A nanobody against an AsnC family protein from Jannaschia

The target, an AsnC family protein from Jannaschia or possibly one domain of it, had this sequence: MNCVFVQIRCKPATAYKVAEAIALREIHSELYSTSGEYDLLVKLYIPKDKDVGLYINDNLLDIEGIERTLTTLTFRTF

The starting binder was a nanobody (VHH) of 120 residues: EVQLVESGGGLVQAGGSLRLSCAASGFTFPIDRMTWYRQAPGKEREWVAAIDDGGSTDYADSVKGRFTISRDNSKNTVYLQMNSLKPEDTAVYYCNVLVIDDNGRITSYWGQGTQVTVSS

The predicted pose of the binder on its target:
């Protein structure tokens, strides 16, 4: 499994709706409300045989209310 | 222990009304969003209505004008008033709550569901 973090910026007044949609898909290991340029932080474990970009596109990006995302790949746990 | 208990389901004739309740207990943080979903046999779970902690409401197009969601924060209870019921409203109705803790962690919880059956 690859550990990936996705920061999500939501359109105004949509953060709860987006968070609920993510929770319903049950794809995340952790989900956080955050401050700053982004509204949500998602921790995902993605199978090593899956394309990370396609996985995120297919499972996350069709949710209405998402304005932009920033994906961070990880290489090792300390 | 967090618990969600739905009630108020039953059998009703088309055109009739039911009022569902979802009582929430055991939460240590304010409930940020309460949502009703439904699932008919052989179909995917469908979003119905939601209400946030500020009282803002939203409805699926298929129920708009017939269903009303409300909440009583003193009892941590959400209600779904269902009027002008149709056979296609037949489903198990589920309550979902979404909370944000002091660390910003978002968690969602599900009730067990209550059966609504609308006969033609």
């Amino acid at each position: 499994m690859n550990c990936v973090f996705v920061q999500i910026r939501c359109k105004p007044a949509t953060a709860y709706k987006v968070a609920e949609a993510i929770a319903l898909r049950e794809i995340h290991s952790e989900l956080y409300s955050t401050s700053g340029e982004y509204d949500l932080l998602v921790k995902l474990y993605i199978p090593k045989d899956k394309d990370v970009g396609l996985y995120i596109n297919d499972n996350l990006l069709d949710i209405e209310g998402i304005e932009r995302t920033l994906t961070t790949l990880t290489f090792r746990t300390f | 222990e967090v618990q969600l208990v739905e009630s108020g389901g039953g059998l009703v004739q088309a055109g009739g009304s039911l009022r569902l309740s979802c009582a929430a207990s055991g939460f240590t943080f304010p409930i940020d969003r309460m949502t009703w979903y439904r699932q008919a046999p052989g179909k995917e779970r469908e979003w119905v209505a939601a209400i946030d902690d500020g009282g803002s409401t939203d409805y699926a197009d298929s129920v708009k004008g017939r269903f009303t969601i409300s909440r009583d924060n003193s009892k941590n209870t959400v209600y779904l008033q269902m009027n002008s019921l149709k056979p296609e409203d037949t489903a198990v109705y589920y309550c979902n709550v979404l909370v944000i803790d002091d660390n910003g962690r978002i968690t969602s919880y599900w009730g067990q569901g209550t059966q609504v059956t609308v006969s033609s």

Residues are numbered sequentially along each chain, not by an antibody scheme. All structures and outcomes here were predicted by computer, and none came from an assay.

The site combined a helical face of the target, carrying Y16, K17, A19, E20, A23 and L24, with strand residues S29 to S33 and L40. In the starting model, the binder's D32 and R33 in CDR1 lay against target Y16, while its R33, T35 and framework Y37 made polar contacts with target E20. Its CDR3 reached the strand, where the backbones of G104 and I106 hydrogen-bonded to those of target S33 and L31. Each variant was made from the best design so far, called the parent, and compared with it.

Against the target, the N96L variant was predicted to perform better than the starting design. The binder's N96, at the base of CDR3, had only grazed target E20, whereas leucine packed against it. Glutamate has a nonpolar stem beneath its charged tip, and leucine probably suited that stem better than an amide did. This variant became the parent.

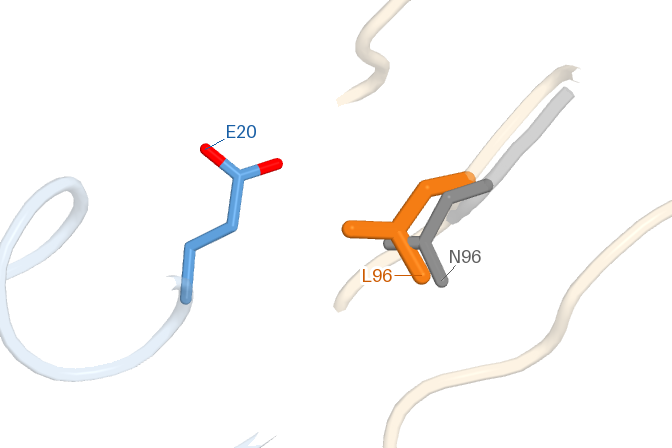
N96L beside target E20, with the old side chain in gray, the new one in orange and target residues in blue. The close-ups each come from a single predicted structure, whose polar contacts are dashed; a bond that most other predictions lack is treated as absent in the text.

The CDR1 pair D32N/T35S was computed to be favorable for binding. N32 kept the aspartate's hydrogen bond and packing with target Y16. S35 kept the hydrogen bond to target E20 but gave up the threonine's packing. Meanwhile the binder's D53, in CDR2, began to pack on target Y16 and hydrogen-bond to it. That closer engagement may explain the gain, though neither replacement could be credited alone. Both were carried forward.

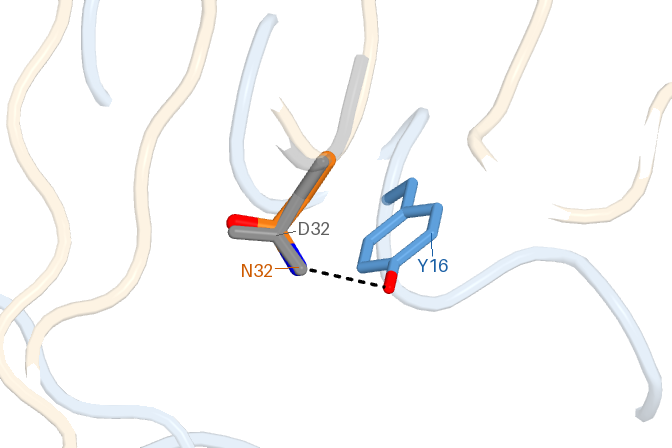
D32N beside target Y16.

Versus the parent, the R33N/N103V variant was predicted to be the weaker binder. R33 had packed on target Y16 and K17 and formed a salt bridge with E20. The shorter, neutral asparagine still touched Y16 but offered E20 only a hydrogen bond. The binder's D53 also lost its hold on target Y16, and its Y37 stopped packing on target E20. Position 103 hardly reached target Y32 with either side chain, so the change at 33 was the likelier cause. The pair was dropped.

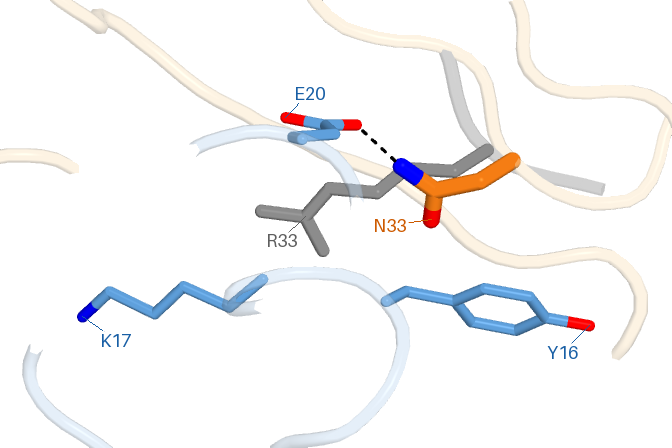
R33N with target Y16, K17 and E20.

Following R105W/I106S, the binder was expected to bind far less tightly, and the model could not place it with confidence. In the parent, these CDR3 residues lay along the target strand, R105 against Y32 and I106 against L31, Y32 and S33. One replacement added a bulky ring and the other removed a hydrophobic side chain, and this variant alone could not separate their effects.

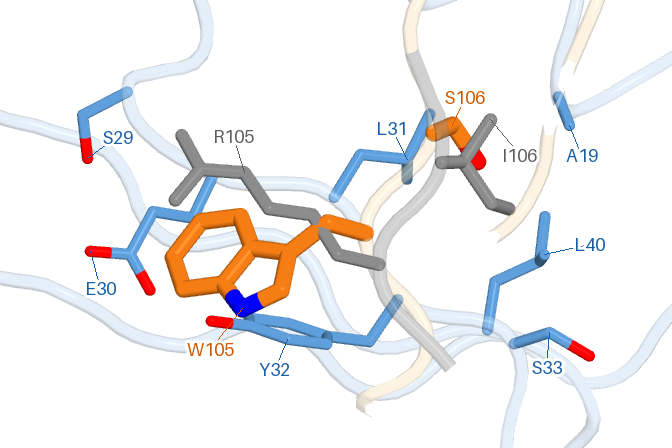
R105W/I106S laid onto the parent's pose, near target A19, S29 to S33 and L40.

The L96I form performed on a par with the parent in the predictions. Isoleucine kept the packing on target E20 and also reached target L24, without evident benefit. Either aliphatic shape seemed to serve here, and L96 stayed.

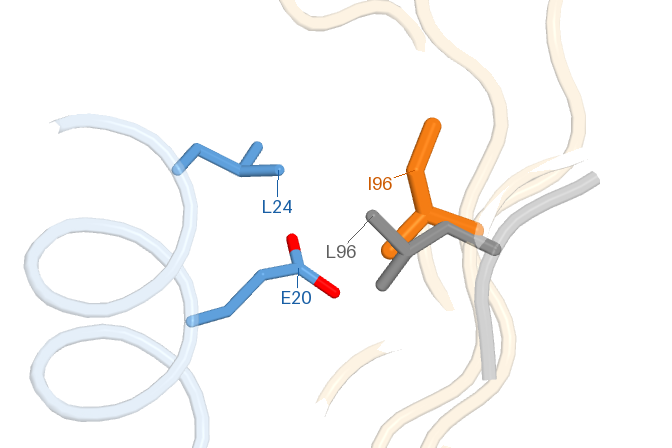
L96I with target E20 and L24.

I106S by itself was predicted to be strongly unfavorable for binding, leaving no reliable pose. It was therefore enough to account for the result of R105W/I106S, and the effect of W105 remained unknown. Serine could in principle make the same backbone hydrogen bond to target L31, so the loss probably came from the side chain, too small and polar to replace the isoleucine's packing against the strand.

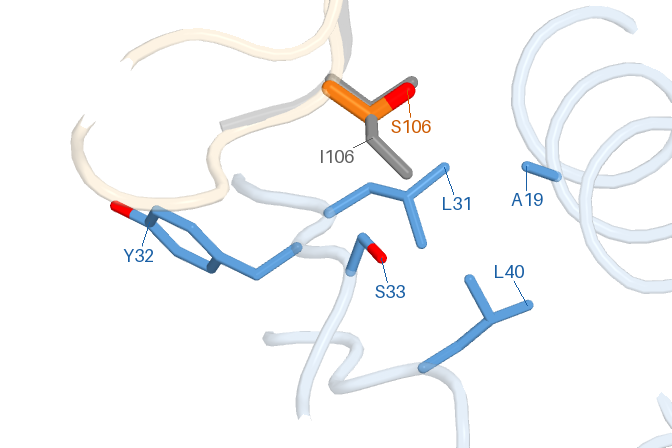
I106S with target A19, L31, Y32, S33 and L40.

The R33Y/I106V variant was probably about as good a binder as the parent, by the computed comparison. V106 preserved the backbone bond to target L31 and the packing along the strand, as a smaller branched hydrophobe might. Y33 packed on target Y16 and E20 and hydrogen-bonded to E20 in place of the salt bridge. Elsewhere, the binder's D58 gained a salt bridge with target K17, and its N32 lost the hydrogen bond to target Y16. A positive charge at 33 thus seemed dispensable in this combination, perhaps because tyrosine was large enough to pack on both residues. The parent was retained.

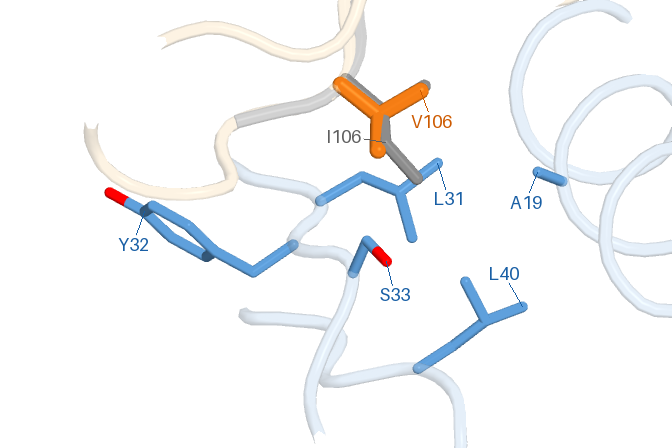
I106V with target A19, L31, Y32, S33 and L40.

With S35R/I100M, the binder was expected to hold the target much less tightly, and no trustworthy complex emerged. In the parent, S35 hydrogen-bonded to target E20, and I100 in CDR3 packed on target S33. Arginine near a glutamate can look attractive, but it may have been too long for a space that serine and threonine had fitted. The methionine could also have contributed.

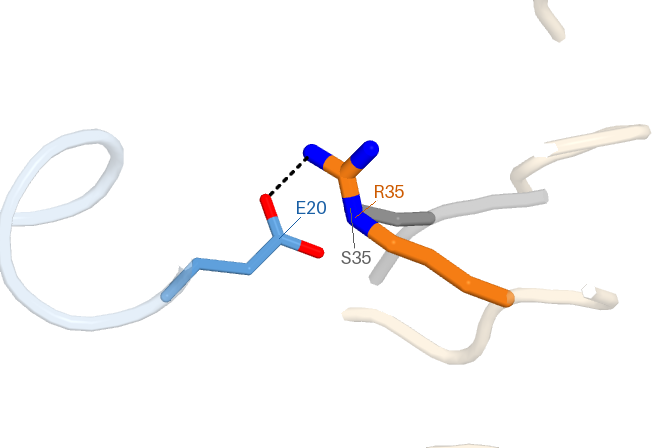
S35R beside target E20.

Against the target, the G104P form was modelled as performing worse than the parent. Proline kept the backbone hydrogen bond to target S33 and added packing on that residue, so the contacts did not explain the decline. Its ring restricts the backbone, which may have strained this part of CDR3.

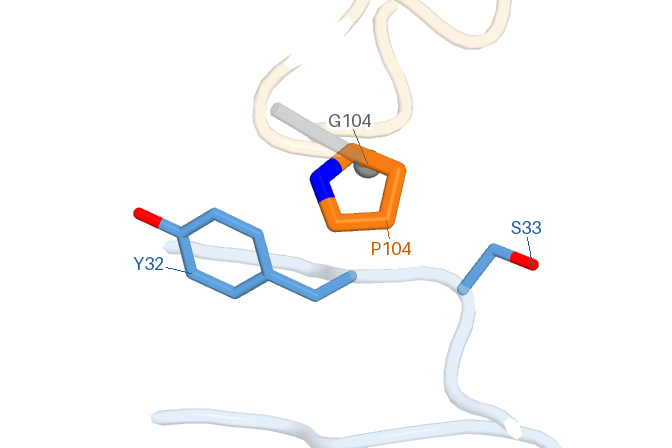
G104P with target Y32 and S33.

G104W was computed to be unfavorable for binding. The backbone bond to target S33 again survived, but the large ring found no new packing. Glycine can adopt backbone angles that are costly for other residues, and a need for such angles would fit both the proline and tryptophan results. G104 stayed.

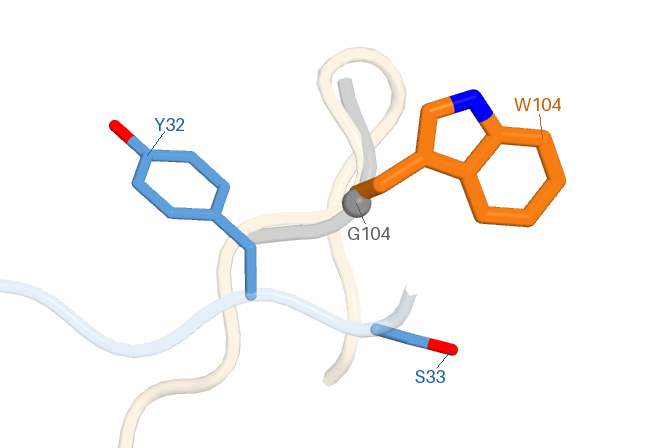
G104W with target Y32 and S33.

Versus the parent, S35T/R105K was predicted to give a roughly equal binder. T35 kept the hydrogen bond to target E20 and regained packing there, while K105 lay against target Y32 as arginine had. Both replacements preserved the side chain's character, a small hydroxyl at 35 and a long basic chain at 105. The tie hinted that D32N had mattered more than T35S earlier, though R105K clouded that comparison. Neither was adopted.

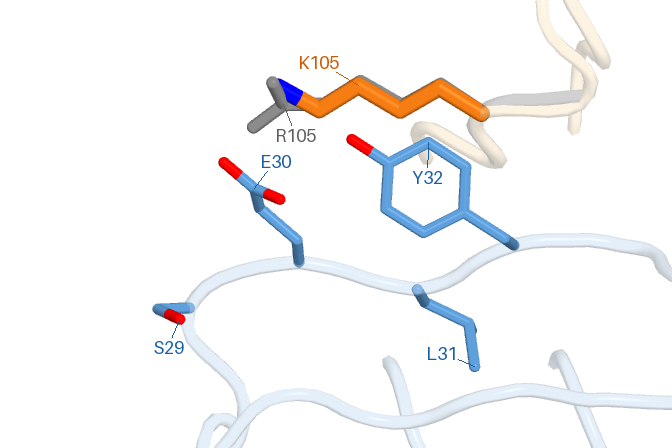
R105K with target S29, E30, L31 and Y32.

Following L98K, the binder was expected to bind far less tightly, and its position on the target became uncertain. L98, in CDR3, had packed on target A19 and E20. Lysine might have seemed a partner for that glutamate, but it probably put a charge into a sheltered spot that needed a nonpolar surface.

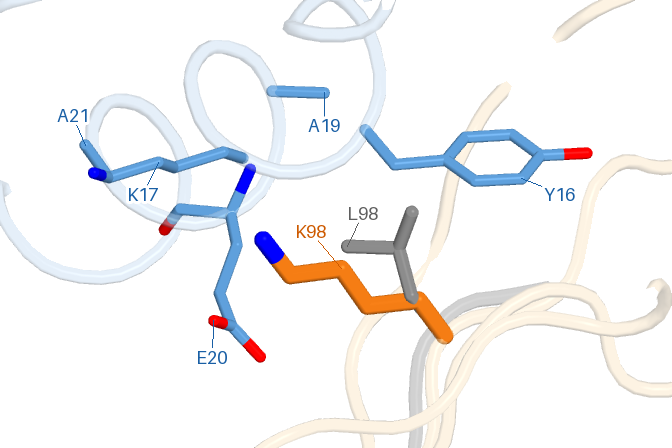
L98K laid onto the parent's pose, near target Y16, K17, A19, E20 and A21.

The L98W/I106W form performed far worse than the parent in the predictions, with no dependable pose. Both residues remained hydrophobic, so that property alone was evidently insufficient. The two rings probably crowded the space where L98 had met the target helix and I106 the target strand, although either might have been responsible by itself.

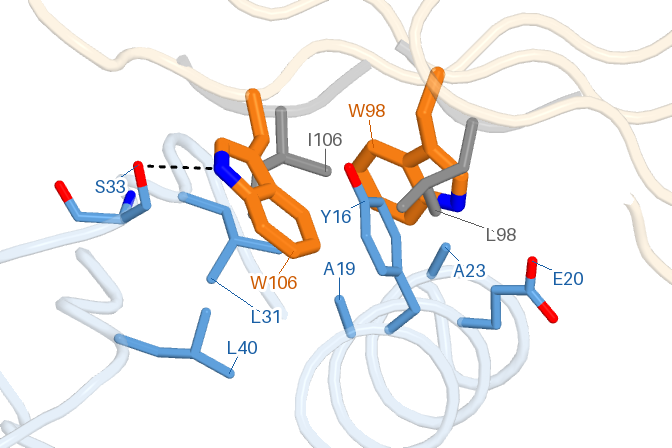
L98W/I106W with target Y16, A19, E20, A23, L31, S33 and L40.

I106E was predicted to be highly unfavorable for binding, and the complex could not be modelled with confidence. A carboxylate now stood where isoleucine had packed on target L31, Y32 and S33, and shielding it from water would be costly. Together with the serine, valine and tryptophan variants, this suggested that position 106 needed a medium-sized nonpolar side chain.

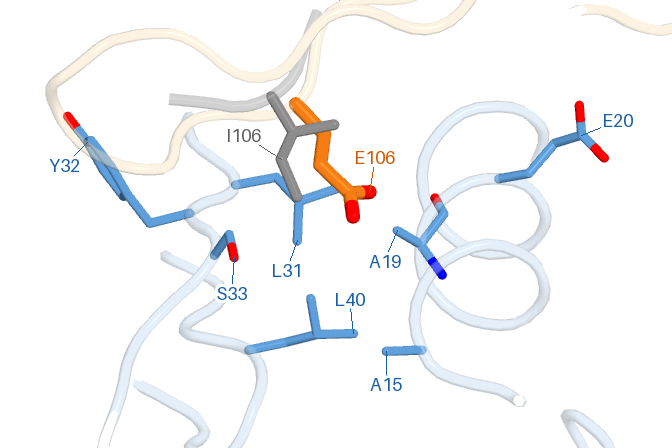
I106E laid onto the parent's pose, near target A15, A19, E20, L31, Y32, S33 and L40.

Relative to the parent, the G104D variant was computed to be the weaker binder. Aspartate kept the backbone bond to target S33 and added packing on it. Very different side chains had now all lost to glycine, which pointed toward backbone shape as the likely cause.

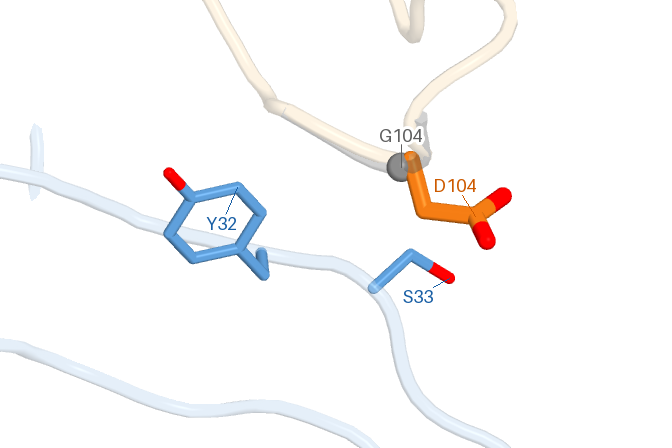
G104D with target Y32 and S33.

After S35A, the binder was expected to bind less tightly. Removing the hydroxyl removed the hydrogen bond to target E20, and alanine made almost no contact with it. Since little else distinguishes the two side chains, this was good evidence that the bond contributed. S35 stayed.

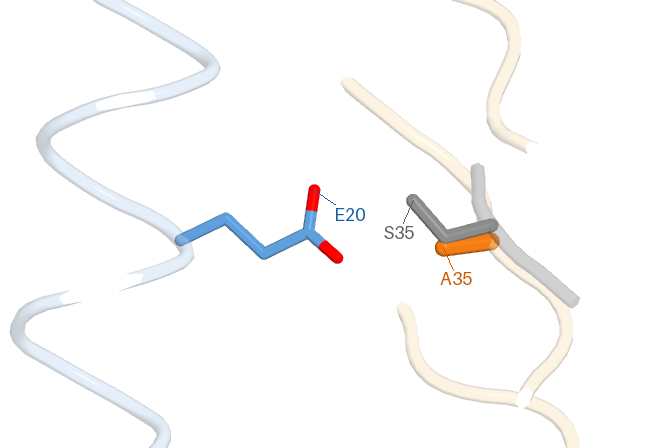
S35A beside target E20.

Against the target, the N32T/G104D form was predicted to perform worse than the parent. T32 packed on target Y16 without the asparagine's hydrogen bond, and D104 met target S33 as it had when tried alone. The binder's D52 and D53 both lost contact with target Y16, while its I100 gained packing there and its D58 formed a salt bridge with target K17. Because G104D was unfavorable by itself, the effect of N32T was unclear. Neither was kept.

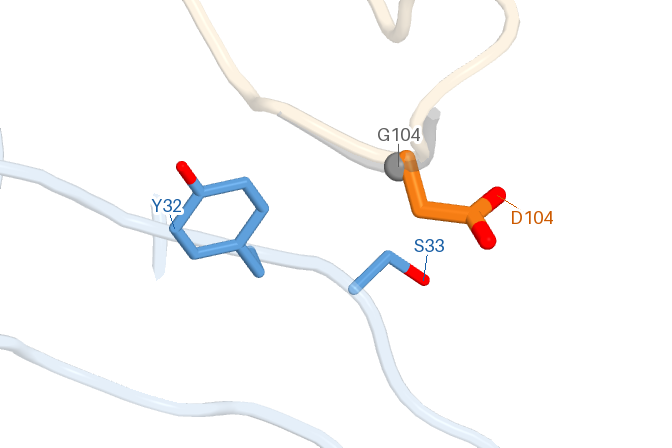
G104D with target Y32 and S33, in the N32T/G104D variant.

S108I was computed to be favorable for binding. The CDR3 serine had only brushed target A23, whereas isoleucine packed on both A23 and L24, and the binder's L96 now reached target L24 as well. The larger nonpolar side chain probably covered a hydrophobic patch of the helix that serine had left open. The replacement was kept.

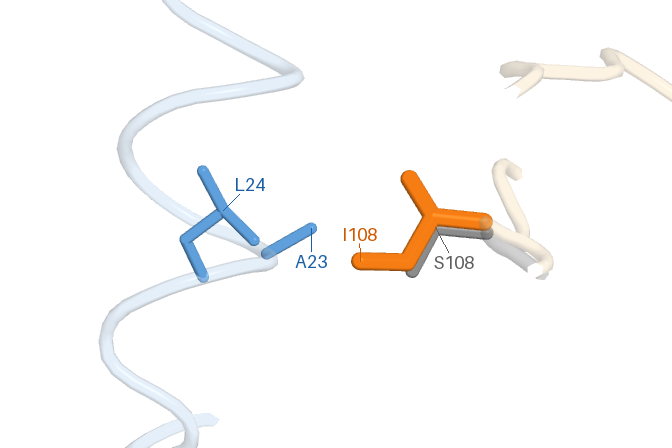
S108I with target A23 and L24.

The best design overall carried D32N/T35S/N96L/S108I. It was predicted to bind far better than the starting nanobody, with a confidently modelled interface, and its sequence was: EVQLVESGGGLVQAGGSLRLSCAASGFTFPINRMSWYRQAPGKEREWVAAIDDGGSTDYADSVKGRFTISRDNSKNTVYLQMNSLKPEDTAVYYCLVLVIDDNGRITIYWGQGTQVTVSS

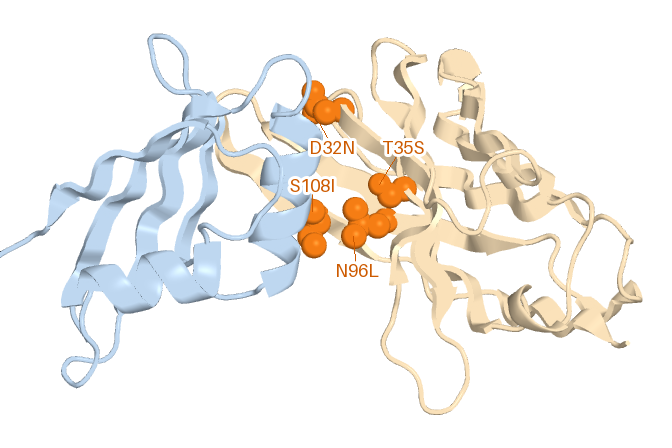
The final complex, with the target in pale blue, the binder in pale orange and the side chains that differ from the start as orange spheres.

For this target, the predictions favored aliphatic side chains of moderate size in CDR3: leucine or isoleucine at 96, leucine at 98 and isoleucine at 108, covering target A19, the stem of E20, A23 and L24, with framework Y37 and W110 also against L24. Along the target strand they favored isoleucine or perhaps valine at 106, glycine at 104 and a long basic residue at 105, with the backbone hydrogen bonds to target L31 and S33 intact.

Around target E20, they favored a small hydroxyl at binder position 35 and arginine or possibly tyrosine at 33, alongside the hydrogen bond from Y37. Target Y16 was held in the best model by the binder's N32, R33, D52 and D53. The predictions argued against lysine at 98, serine or glutamate at 106, alanine at 35 and replacing G104. Less certainly, since these came in pairs, they also argued against tryptophan at 98 or 106, arginine at 35 and asparagine at 33.